The target is a bacterial gluconokinase, an enzyme that phosphorylates gluconate.

Target sequence: MNSSNDSRHRAARVVIIGGVSGCGKSTVGRALAEYLGWSFIEGDAFHSEANIEKMRRGEALDDNDRRPWLESLHNEIIYHLDRGISAVMACSALKASYREILCGDEVNVSFVFLSCSRESLHRRLTTRQGHFLGAELLDSQLAAFESSHDILLIDSEQAVETLVESIADWLAYSGSECDET

Starting minibinder, 71 residues: RPLTRAEAIAVLREFADRANDEDMREFFFDLGLAGDYSEVARRFRIPLGRFVERGDLDQARREMRAILAEQ

Structure prediction before any mutation:
Amino acid sequence: MNSSNDSRHRAARVVIIGGVSGCGKSTVGRALAEYLGWSFIEGDAFHSEANIEKMRRGEALDDNDRRPWLESLHNEIIYHLDRGISAVMACSALKASYREILCGDEVNVSFVFLSCSRESLHRRLTTRQGHFLGAELLDSQLAAFESSHDILLIDSEQAVETLVESIADWLAYSGSECDET
Amino acid sequence: RPLTRAEAIAVLREFADRANDEDMREFFFDLGLAGDYSEVARRFRIPLGRFVERGDLDQARREMRAILAEQ
């Protein structure tokens, strides 16, 4: 019996590692990609030269600047999925509208959000006037997103190796429900 | 709940002292993506932009600390 020849080529997947500044998105993302044998995509590398120059001058990007960047990331996700290439992408997808552009209608995109302790001052590397963006990510919007089985929220105050193993285990669990006619 | 000016400066000082290369790059791009950071935090765009271009972590720290000392 049995034969170990019954392995199937599983559908390609993209995992987006997000979170606020200082949570280690690119560090964890690169380590996860290496662990899985997947490609790594740095989302910030896709900004136009015009966007980078605007940010260097101290100007914030507006929606007209951000949309082409998010669309180029979406196209990169589709490029990988269409070719059967799994990837990890680091991207601060902090607003729901950004996540909608990144995913489109794709079901093979998952989100992992690295969270920092609310009580740790050095883990709150950025401070916004009147608002803290990380709290918004922990609100009802994130809970509604989690009902789609495509979101993991994980505490970034662990060793990178431990985070990588936890994310990989989560991906394997989620992938076990691959559908087939 | 807004942070006071003093609390914001303390958070930024911790960042200036402890951020690694990846944290510096992430903050530069996050500052560019969002428009609601404090004025003191937005001043960090200049040293962070130079860091993204040149990669000099120690220089970025010195410049960020100099900005905070003016506060």
């Amino acid at each position: 019996m049995n034969s170990s020849n019954d392995s199937r080529h599983r559908a390609a997947r993209v995992v987006i590692i997000g979170g606020v500044s200082g949570c280690g998105k690119s560090t964890v993302g690169r380590a996860l990609a290496e662990y899985l044998g997947w490609s790594f995509i740095e989302g910030d590398a896709f900004h136009s030269e015009a966007n980078i120059e605007k940010m260097r001058r101290g100007e914030a990007l507006d929606d007209n600047d951000r949309r082409p960047w998010l669309e180029s990331l979406h196209n990169e996700i589709i490029y990988h999925l269409d070719r059967g290439i799994s990837a990890v992408m680091a991207c601060s997808a902090l607003k729901a509208s950004y996540r909608e552009i990144l995913c489109g209608d794709e079901v093979n995109v998952s989100f992992v959000f690295l969270s920092c302790s609310r009580e740790s001052l050095h883990r709150r590397l950025t401070t916004r006037q009147g608002h803290f963006l990380g709290a918004e990510l922990l609100d009802s919007q994130l809970a509604a997103f989690e009902s789609s089985h495509d979101i993991l929220l994980i505490d970034s105050e662990q060793a990178v190796e431990t985070l990588v193993e936890s994310i990989a285990d989560w991906l394997a669990y989620s992938g076990s429900e691959c559908d087939e006619t | 709940r807004p942070l006071t000016r003093a609390e914001a400066i303390a958070v930024l000082r911790e960042f200036a002292d402890r951020a690694n290369d990846e944290d510096m790059r992430e903050f530069f791009f996050d500052l560019g993506l969002a428009g609601d950071y404090s004025e003191v935090a937005r001043r960090f765009r200049i040293p962070l932009g130079r860091f993204v271009e040149r990669g000099d972590l120690d220089q970025a720290r010195r410049e960020m600390r100099a900005i905070l000392a003016e506060q």

The site spans the target's loop and helix from V20 to R30, parts of the stretch from E42 to W69, S92, and a patch between R124 and L133. Structures and outcomes here are all computed rather than measured, with each effect drawn from comparing predicted interfaces.

Each step makes substitutions in the working design, the best binder so far. Initially this is the starting sequence, which has no reliable bound pose.

## Step 1

Q: Is L3F/L12M/F15M/E39A predicted to retain less affinity than the working design?

A: Yes, it retains less. It exchanges hydrophobic residues in the opening loop and helix 1 and removes a charge from helix 3. Neither design docks reliably, so contacts cannot explain the loss.

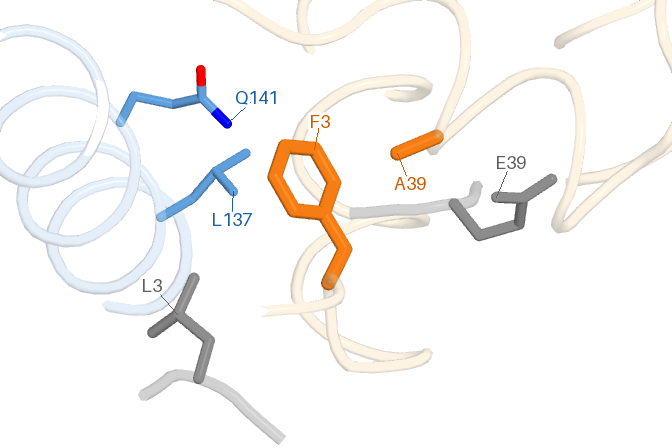
L3F/E39A near target L137 and Q141, with the old binder overlaid on the new pose, old side chains gray, new ones orange and target residues blue. Dashes in these pictures mark polar contacts in a single prediction; the text counts only contacts that most of the models share.

## Step 2

Q: What is the expected affinity change for L3M/E14K/E26F/L33I?

A: A decrease. Alongside two hydrophobic swaps, a charge reverses in helix 1 and an acid turns aromatic in helix 2. The pose remains uncertain.

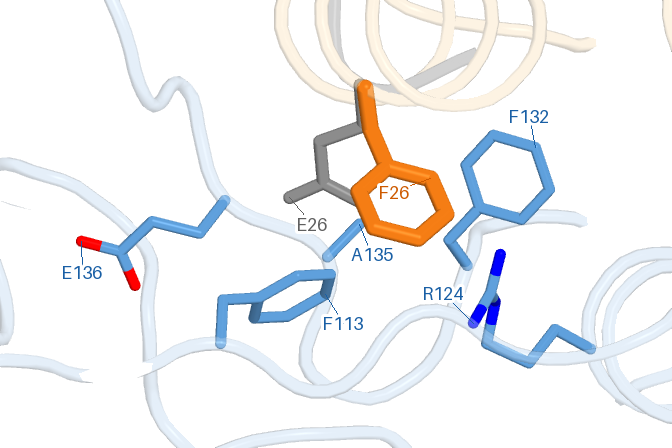
E26F near target R124, F132 and A135, overlaid on the new pose.

## Step 3

Q: In short, what should G32V do to binding?

A: It is expected to diminish binding. Branched valine may crowd helix 2 where glycine fits, though no dependable pose confirms this.

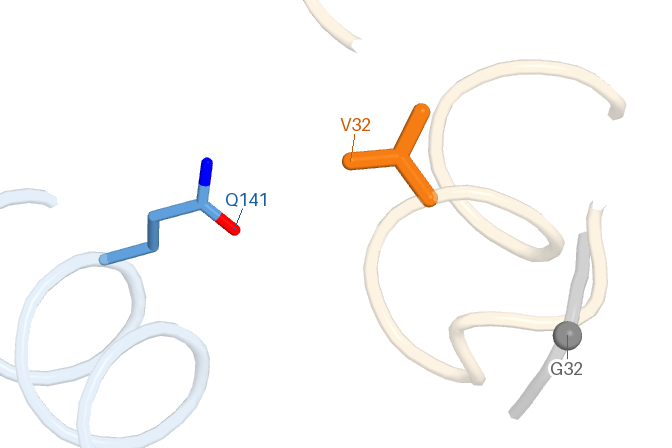
G32V near target Q141, overlaid on the new pose.

## Step 4

Q: Does D23P/F27W retain less predicted affinity than the working design?

A: Yes, less. Helix 2 takes on a rigid proline and a larger ring, and the binder's placement stays unresolved.

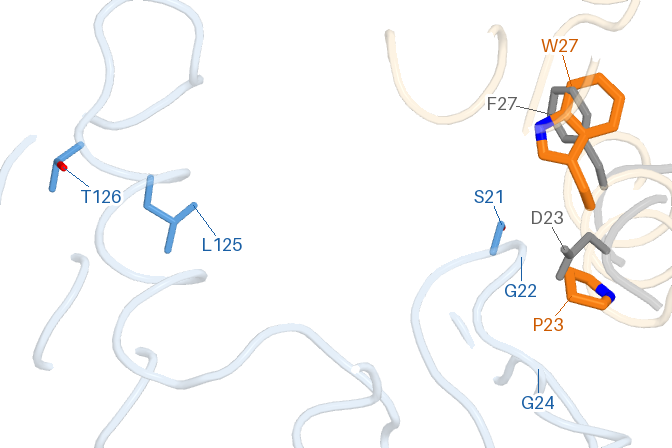
D23P/F27W near target S21, G22 and L125.

## Step 5

Q: What affinity change is expected for E14Y/F15R/R45Y?

A: A decrease. Tyrosines replace charged residues in helices 1 and 3, and arginine replaces a hydrophobic ring. There are no trustworthy contacts to interpret.

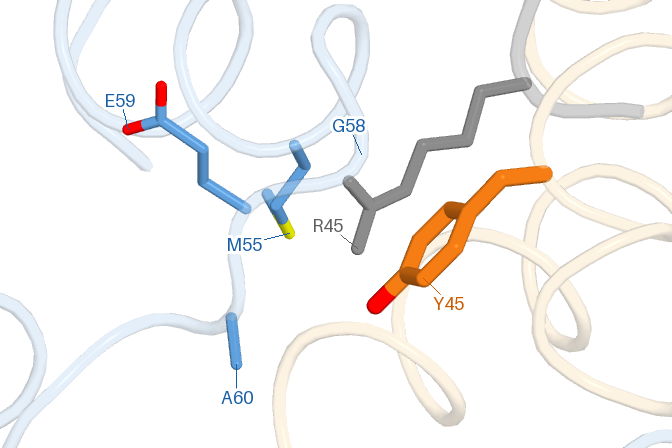
R45Y near target M55, G58, E59 and A60.

## Step 6

Q: Briefly, how should E26Q/F28P/R45V affect binding?

A: It is expected to weaken binding. Two charges disappear, and proline may distort helix 2, but the cause is unclear without a settled pose.

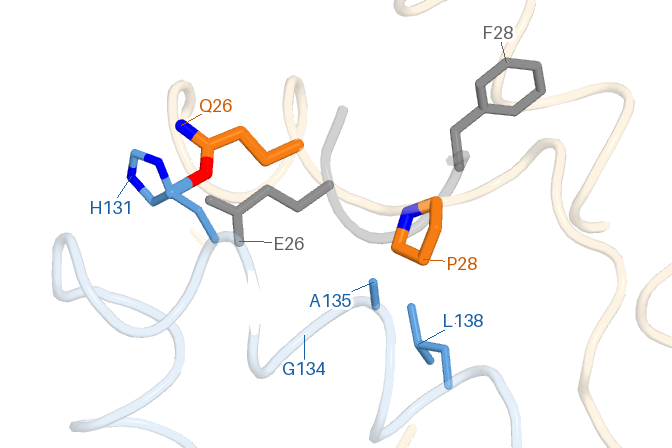
E26Q/F28P near target H131, G134 and A135, overlaid on the new pose.

## Step 7

Q: Is E22D/E26W/D30G/I46V modelled to hold less affinity than the working design?

A: Yes, it holds less. Two side chains shorten, and helix 2 trades two acids for bulky tryptophan and flexible glycine. Docking is still ambiguous.

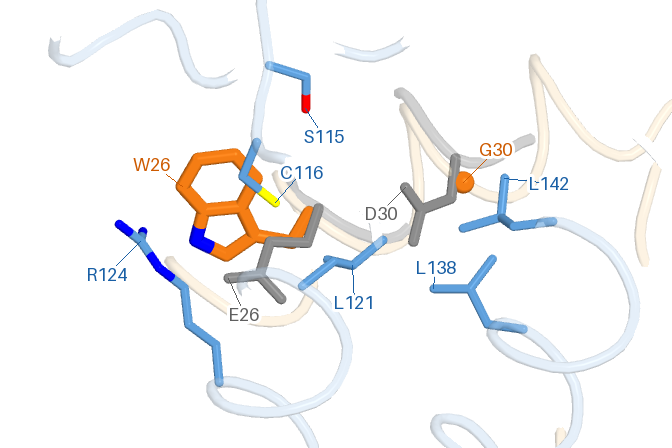
E26W/D30G near target L121, R124 and L138, overlaid on the new pose.

## Step 8

Q: What is the predicted affinity change for R42L/R45Y?

A: A decrease. Helix 3 gives up two positive charges for more hydrophobic surface, without finding a definite place on the target.

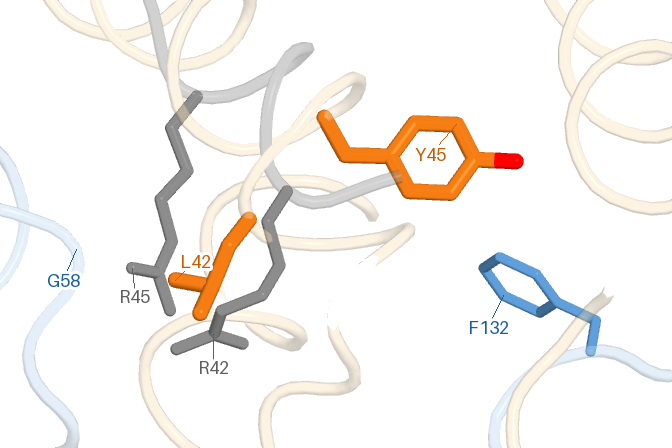
R42L/R45Y near target G58 and F132, overlaid on the new pose.

## Step 9

Q: What is the expected effect of R18A/A34S?

A: Weaker predicted binding. Helix 1 loses an arginine and helix 2 gains a hydroxyl, in a pose too doubtful to interpret.

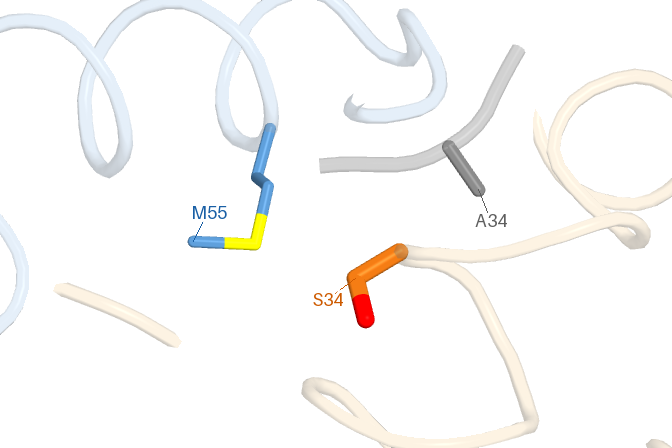
A34S near target M55, overlaid on the new pose.

## Step 10

Q: Does F29A/L31E/Y37V keep less computed affinity than the working design?

A: Yes, it keeps less. Stripping hydrophobic bulk from helix 2 and the following loop could harm the fold or the interface, but no credible pose emerges. The starting sequence remains the working design.

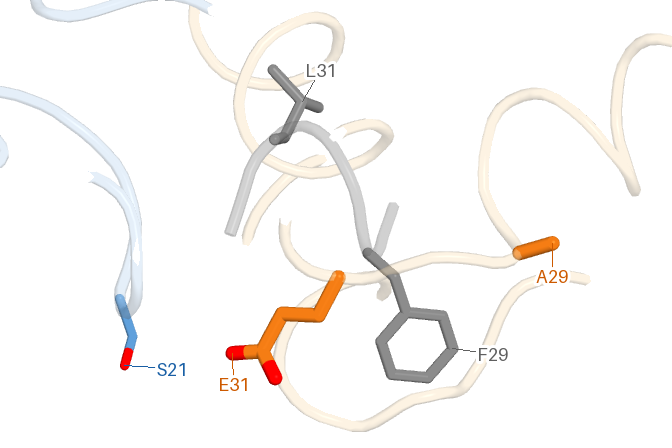
F29A/L31E near target S21, overlaid on the new pose.

## Step 11

Q: What is the expected affinity change for V11A/F44L/R45S?

A: An increase, and a reliable pose appears. Binder A11, in helix 1, rests against target L125. In helix 3, L44 makes no lasting target contact, while S45 only grazes target M55, R56 and G58.

All three side chains are smaller, which may let the helices settle against the target, but none can be credited alone. This variant becomes the working design.

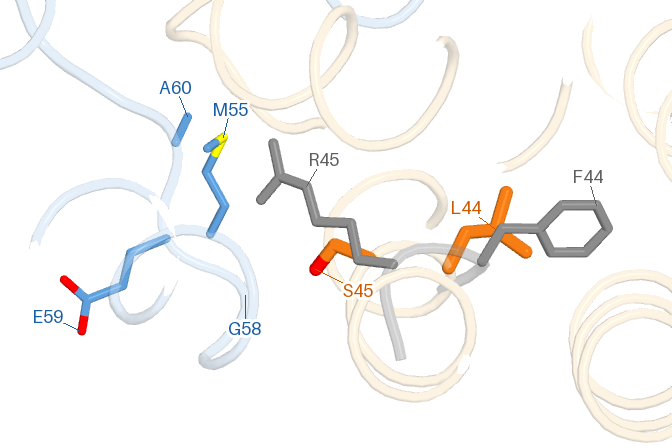
F44L/R45S near target M55, G58, E59 and A60.

## Step 12

Q: Put briefly, what should L12H/F29I/D30N/Y37L do to binding?

A: It is expected to diminish binding greatly, and the defined pose is lost. In the working design, helix 2 sets F29 against target D44, H47 and M55. Binder D30 hydrogen-bonds to target S21 and S92 and forms a salt bridge with target K25. The binder's loop residue Y37 lies along target G58, E59 and A60, while its L12 has no steady contact.

Neutral asparagine cannot keep the salt bridge, and isoleucine lacks phenylalanine's broad face. Either could contribute, as could the other two substitutions. All four are discarded.

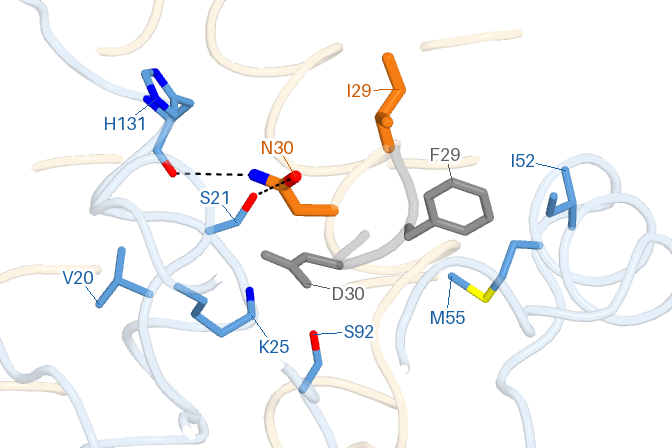
F29I/D30N near target S21, K25, M55 and S92.

## Step 13

Q: Is Y37N/S45R predicted to retain less affinity than the working design?

A: No, it holds more, and the pose shifts. Binder N37 merely brushes target A60, giving up tyrosine's packing on target G58, E59 and A60. The restored binder R45 now covers those residues and hydrogen-bonds to the backbone of G58, where serine made only glancing contact.

Arginine's length and hydrogen-bond donors plausibly suit this loop, and shrinking binder residue 37 may make room for it. Both substitutions carry forward.

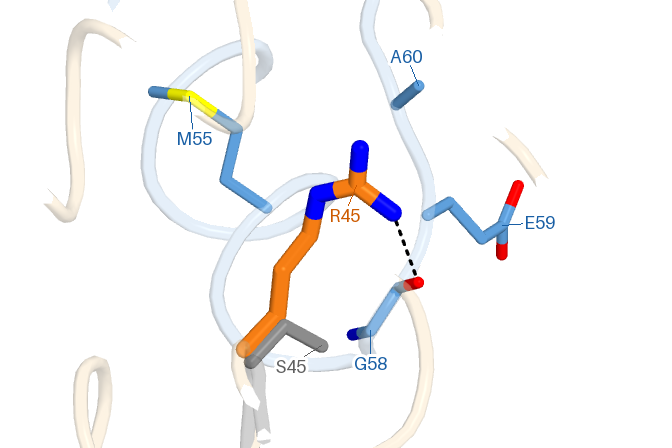
S45R near target M55, G58, E59 and A60.

## Step 14

Q: What affinity change is predicted for E7N/F15Y?

A: None to speak of, although the pose moves. In helix 1, residue 7 trades a faint contact with target R124 for one with Q129, and the ring at 15 moves from target L125 to G22. Binder L3 and I9 gain packing on target A135 and F132, respectively. The new contacts bring no clear advantage, so the working design stays.

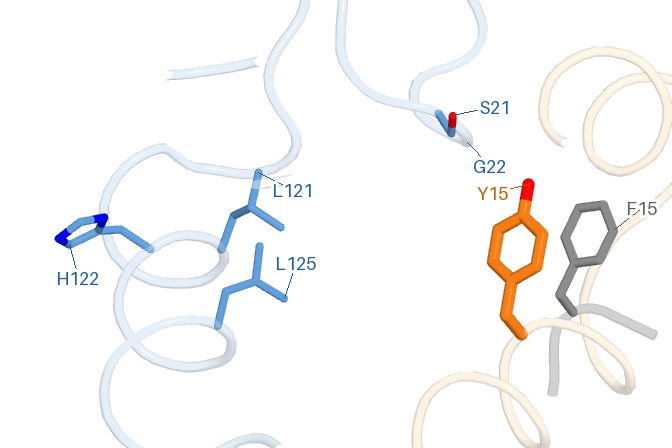
F15Y near target G22, L121 and L125.

## Step 15

Q: In short, how should L3A affect binding?

A: It is expected to enhance binding. Leucine in the binder's opening loop leans on target R124. With alanine, the pose shifts and residue 3 makes a backbone-to-backbone hydrogen bond with target T126. Binder P2 also gains packing against target T127, and binder A8 against target L125 and F132.

The smaller side chain probably lets the main chain approach more closely. L3A joins the working design.

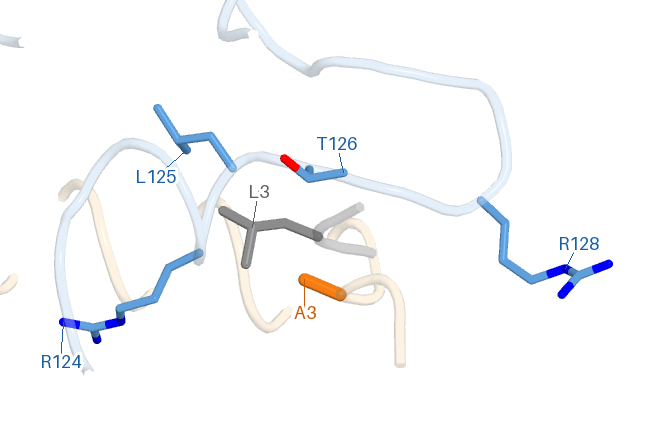
L3A near target R124, L125, T126 and R128.

## Step 16

Q: Does F15K/G32N retain less modelled affinity than the working design?

A: Yes, far less, and the binder no longer docks convincingly. Beforehand, binder F15 sits against target L121, and binder G32 shares a backbone hydrogen bond with target L61. Lysine puts a charge at a hydrophobic contact, and asparagine may obstruct the close approach that glycine allows. Their effects cannot be separated, and neither is kept.

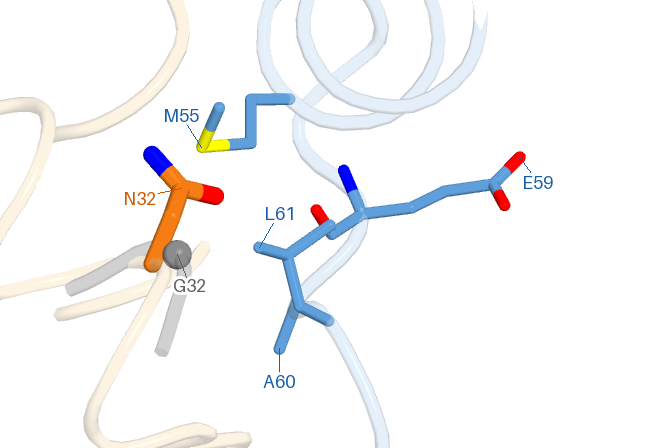
G32N near target M55, E59, A60 and L61.

## Step 17

Q: What is the expected affinity change for A60V?

A: None to speak of. Binder position 60 lies in helix 4, where neither alanine nor valine steadily touches the target. Elsewhere, binder E22 loses its hydrogen bond to the backbone of target T27, at no evident cost. The working design keeps alanine.

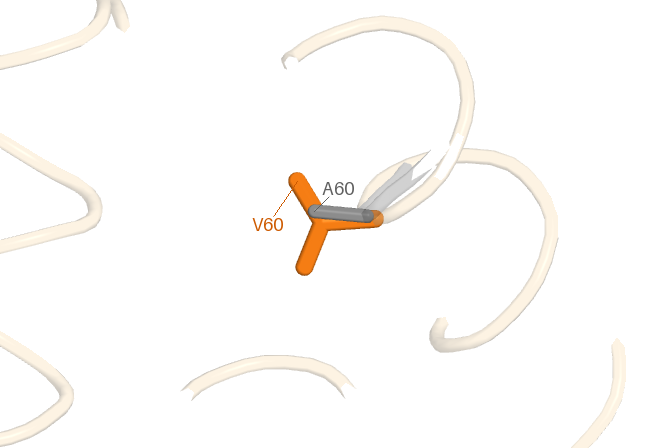
A60V, with no target residue close enough to draw.

## Step 18

Q: Briefly, what is the expected effect of R13Q/A34S/P47A/V52L?

A: Stronger predicted binding. In helix 2, A34S trades packing on target G134 for a light touch on L133. In helix 3, L52 just reaches target R56, where valine had no steady contact. Binder positions 13 and 47 have no persistent target contact before or after.

Binder R45 gains a hydrogen bond to the backbone of target E59, and binder I46 settles against target G58. Meanwhile, binder L31 loses its packing on target L133, and binder N37 its hydrogen bond to the backbone of target A60. Replacing proline may help helix 3 lie along the target loop, but no variant isolates that change. All four are kept.

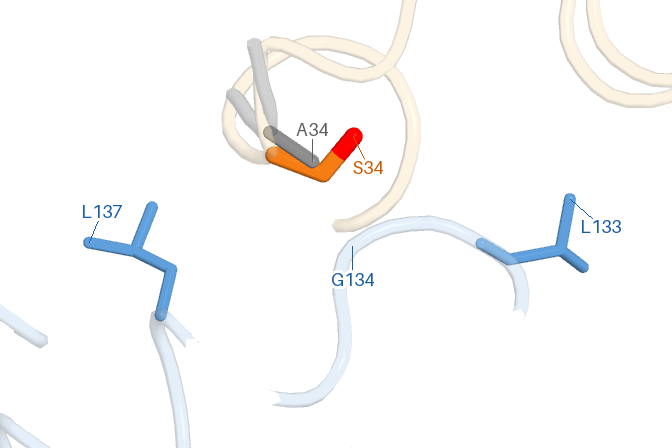
A34S near target L133, G134 and L137.

## What the predictions favor

The best design comes from step 18 and carries L3A/V11A/R13Q/A34S/Y37N/F44L/P47A/V52L. It has a confidently modelled interface and is predicted to bind far better than the start.

Final sequence: RPATRAEAIAALQEFADRANDEDMREFFFDLGLSGDNSEVARRLRIALGRFLERGDLDQARREMRAILAEQ

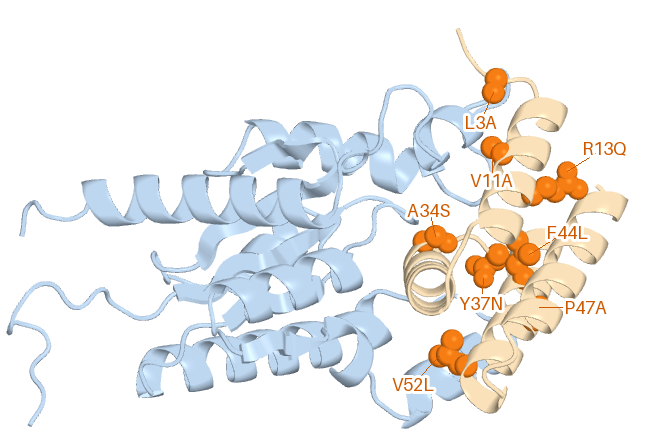
The final complex, with the target pale blue, the binder pale orange and side chains that differ from the start as orange spheres.

The predictions favor acids on helix 2 facing the target's basic and hydroxyl groups. Binder E22 pairs with target R30 and hydrogen-bonds to T27. Binder E26 and D30 both pair with target K25, and D30 also bonds to target S21 and S92. Large hydrophobic residues complete this helix: binder F27 meets target S21, binder F28 and F29 meet target M55, and binder L33 meets target R66 and W69. Glycine appears to suit binder position 32, whose backbone bonds to target L61.

On the flanks, the models favor arginine at binder 45 along the target's G58–A60 loop, supported by binder R42 and I46. They also favor small residues at binder 3 and possibly 11, hydrophobic binder L12 against target L125 and F132, and a ring at binder 15.

They disfavor removing helix 2's acids or rings, adding proline there, enlarging G32, or placing a charge at 15. Most of these warnings rest on grouped substitutions, so they are less certain for any single position.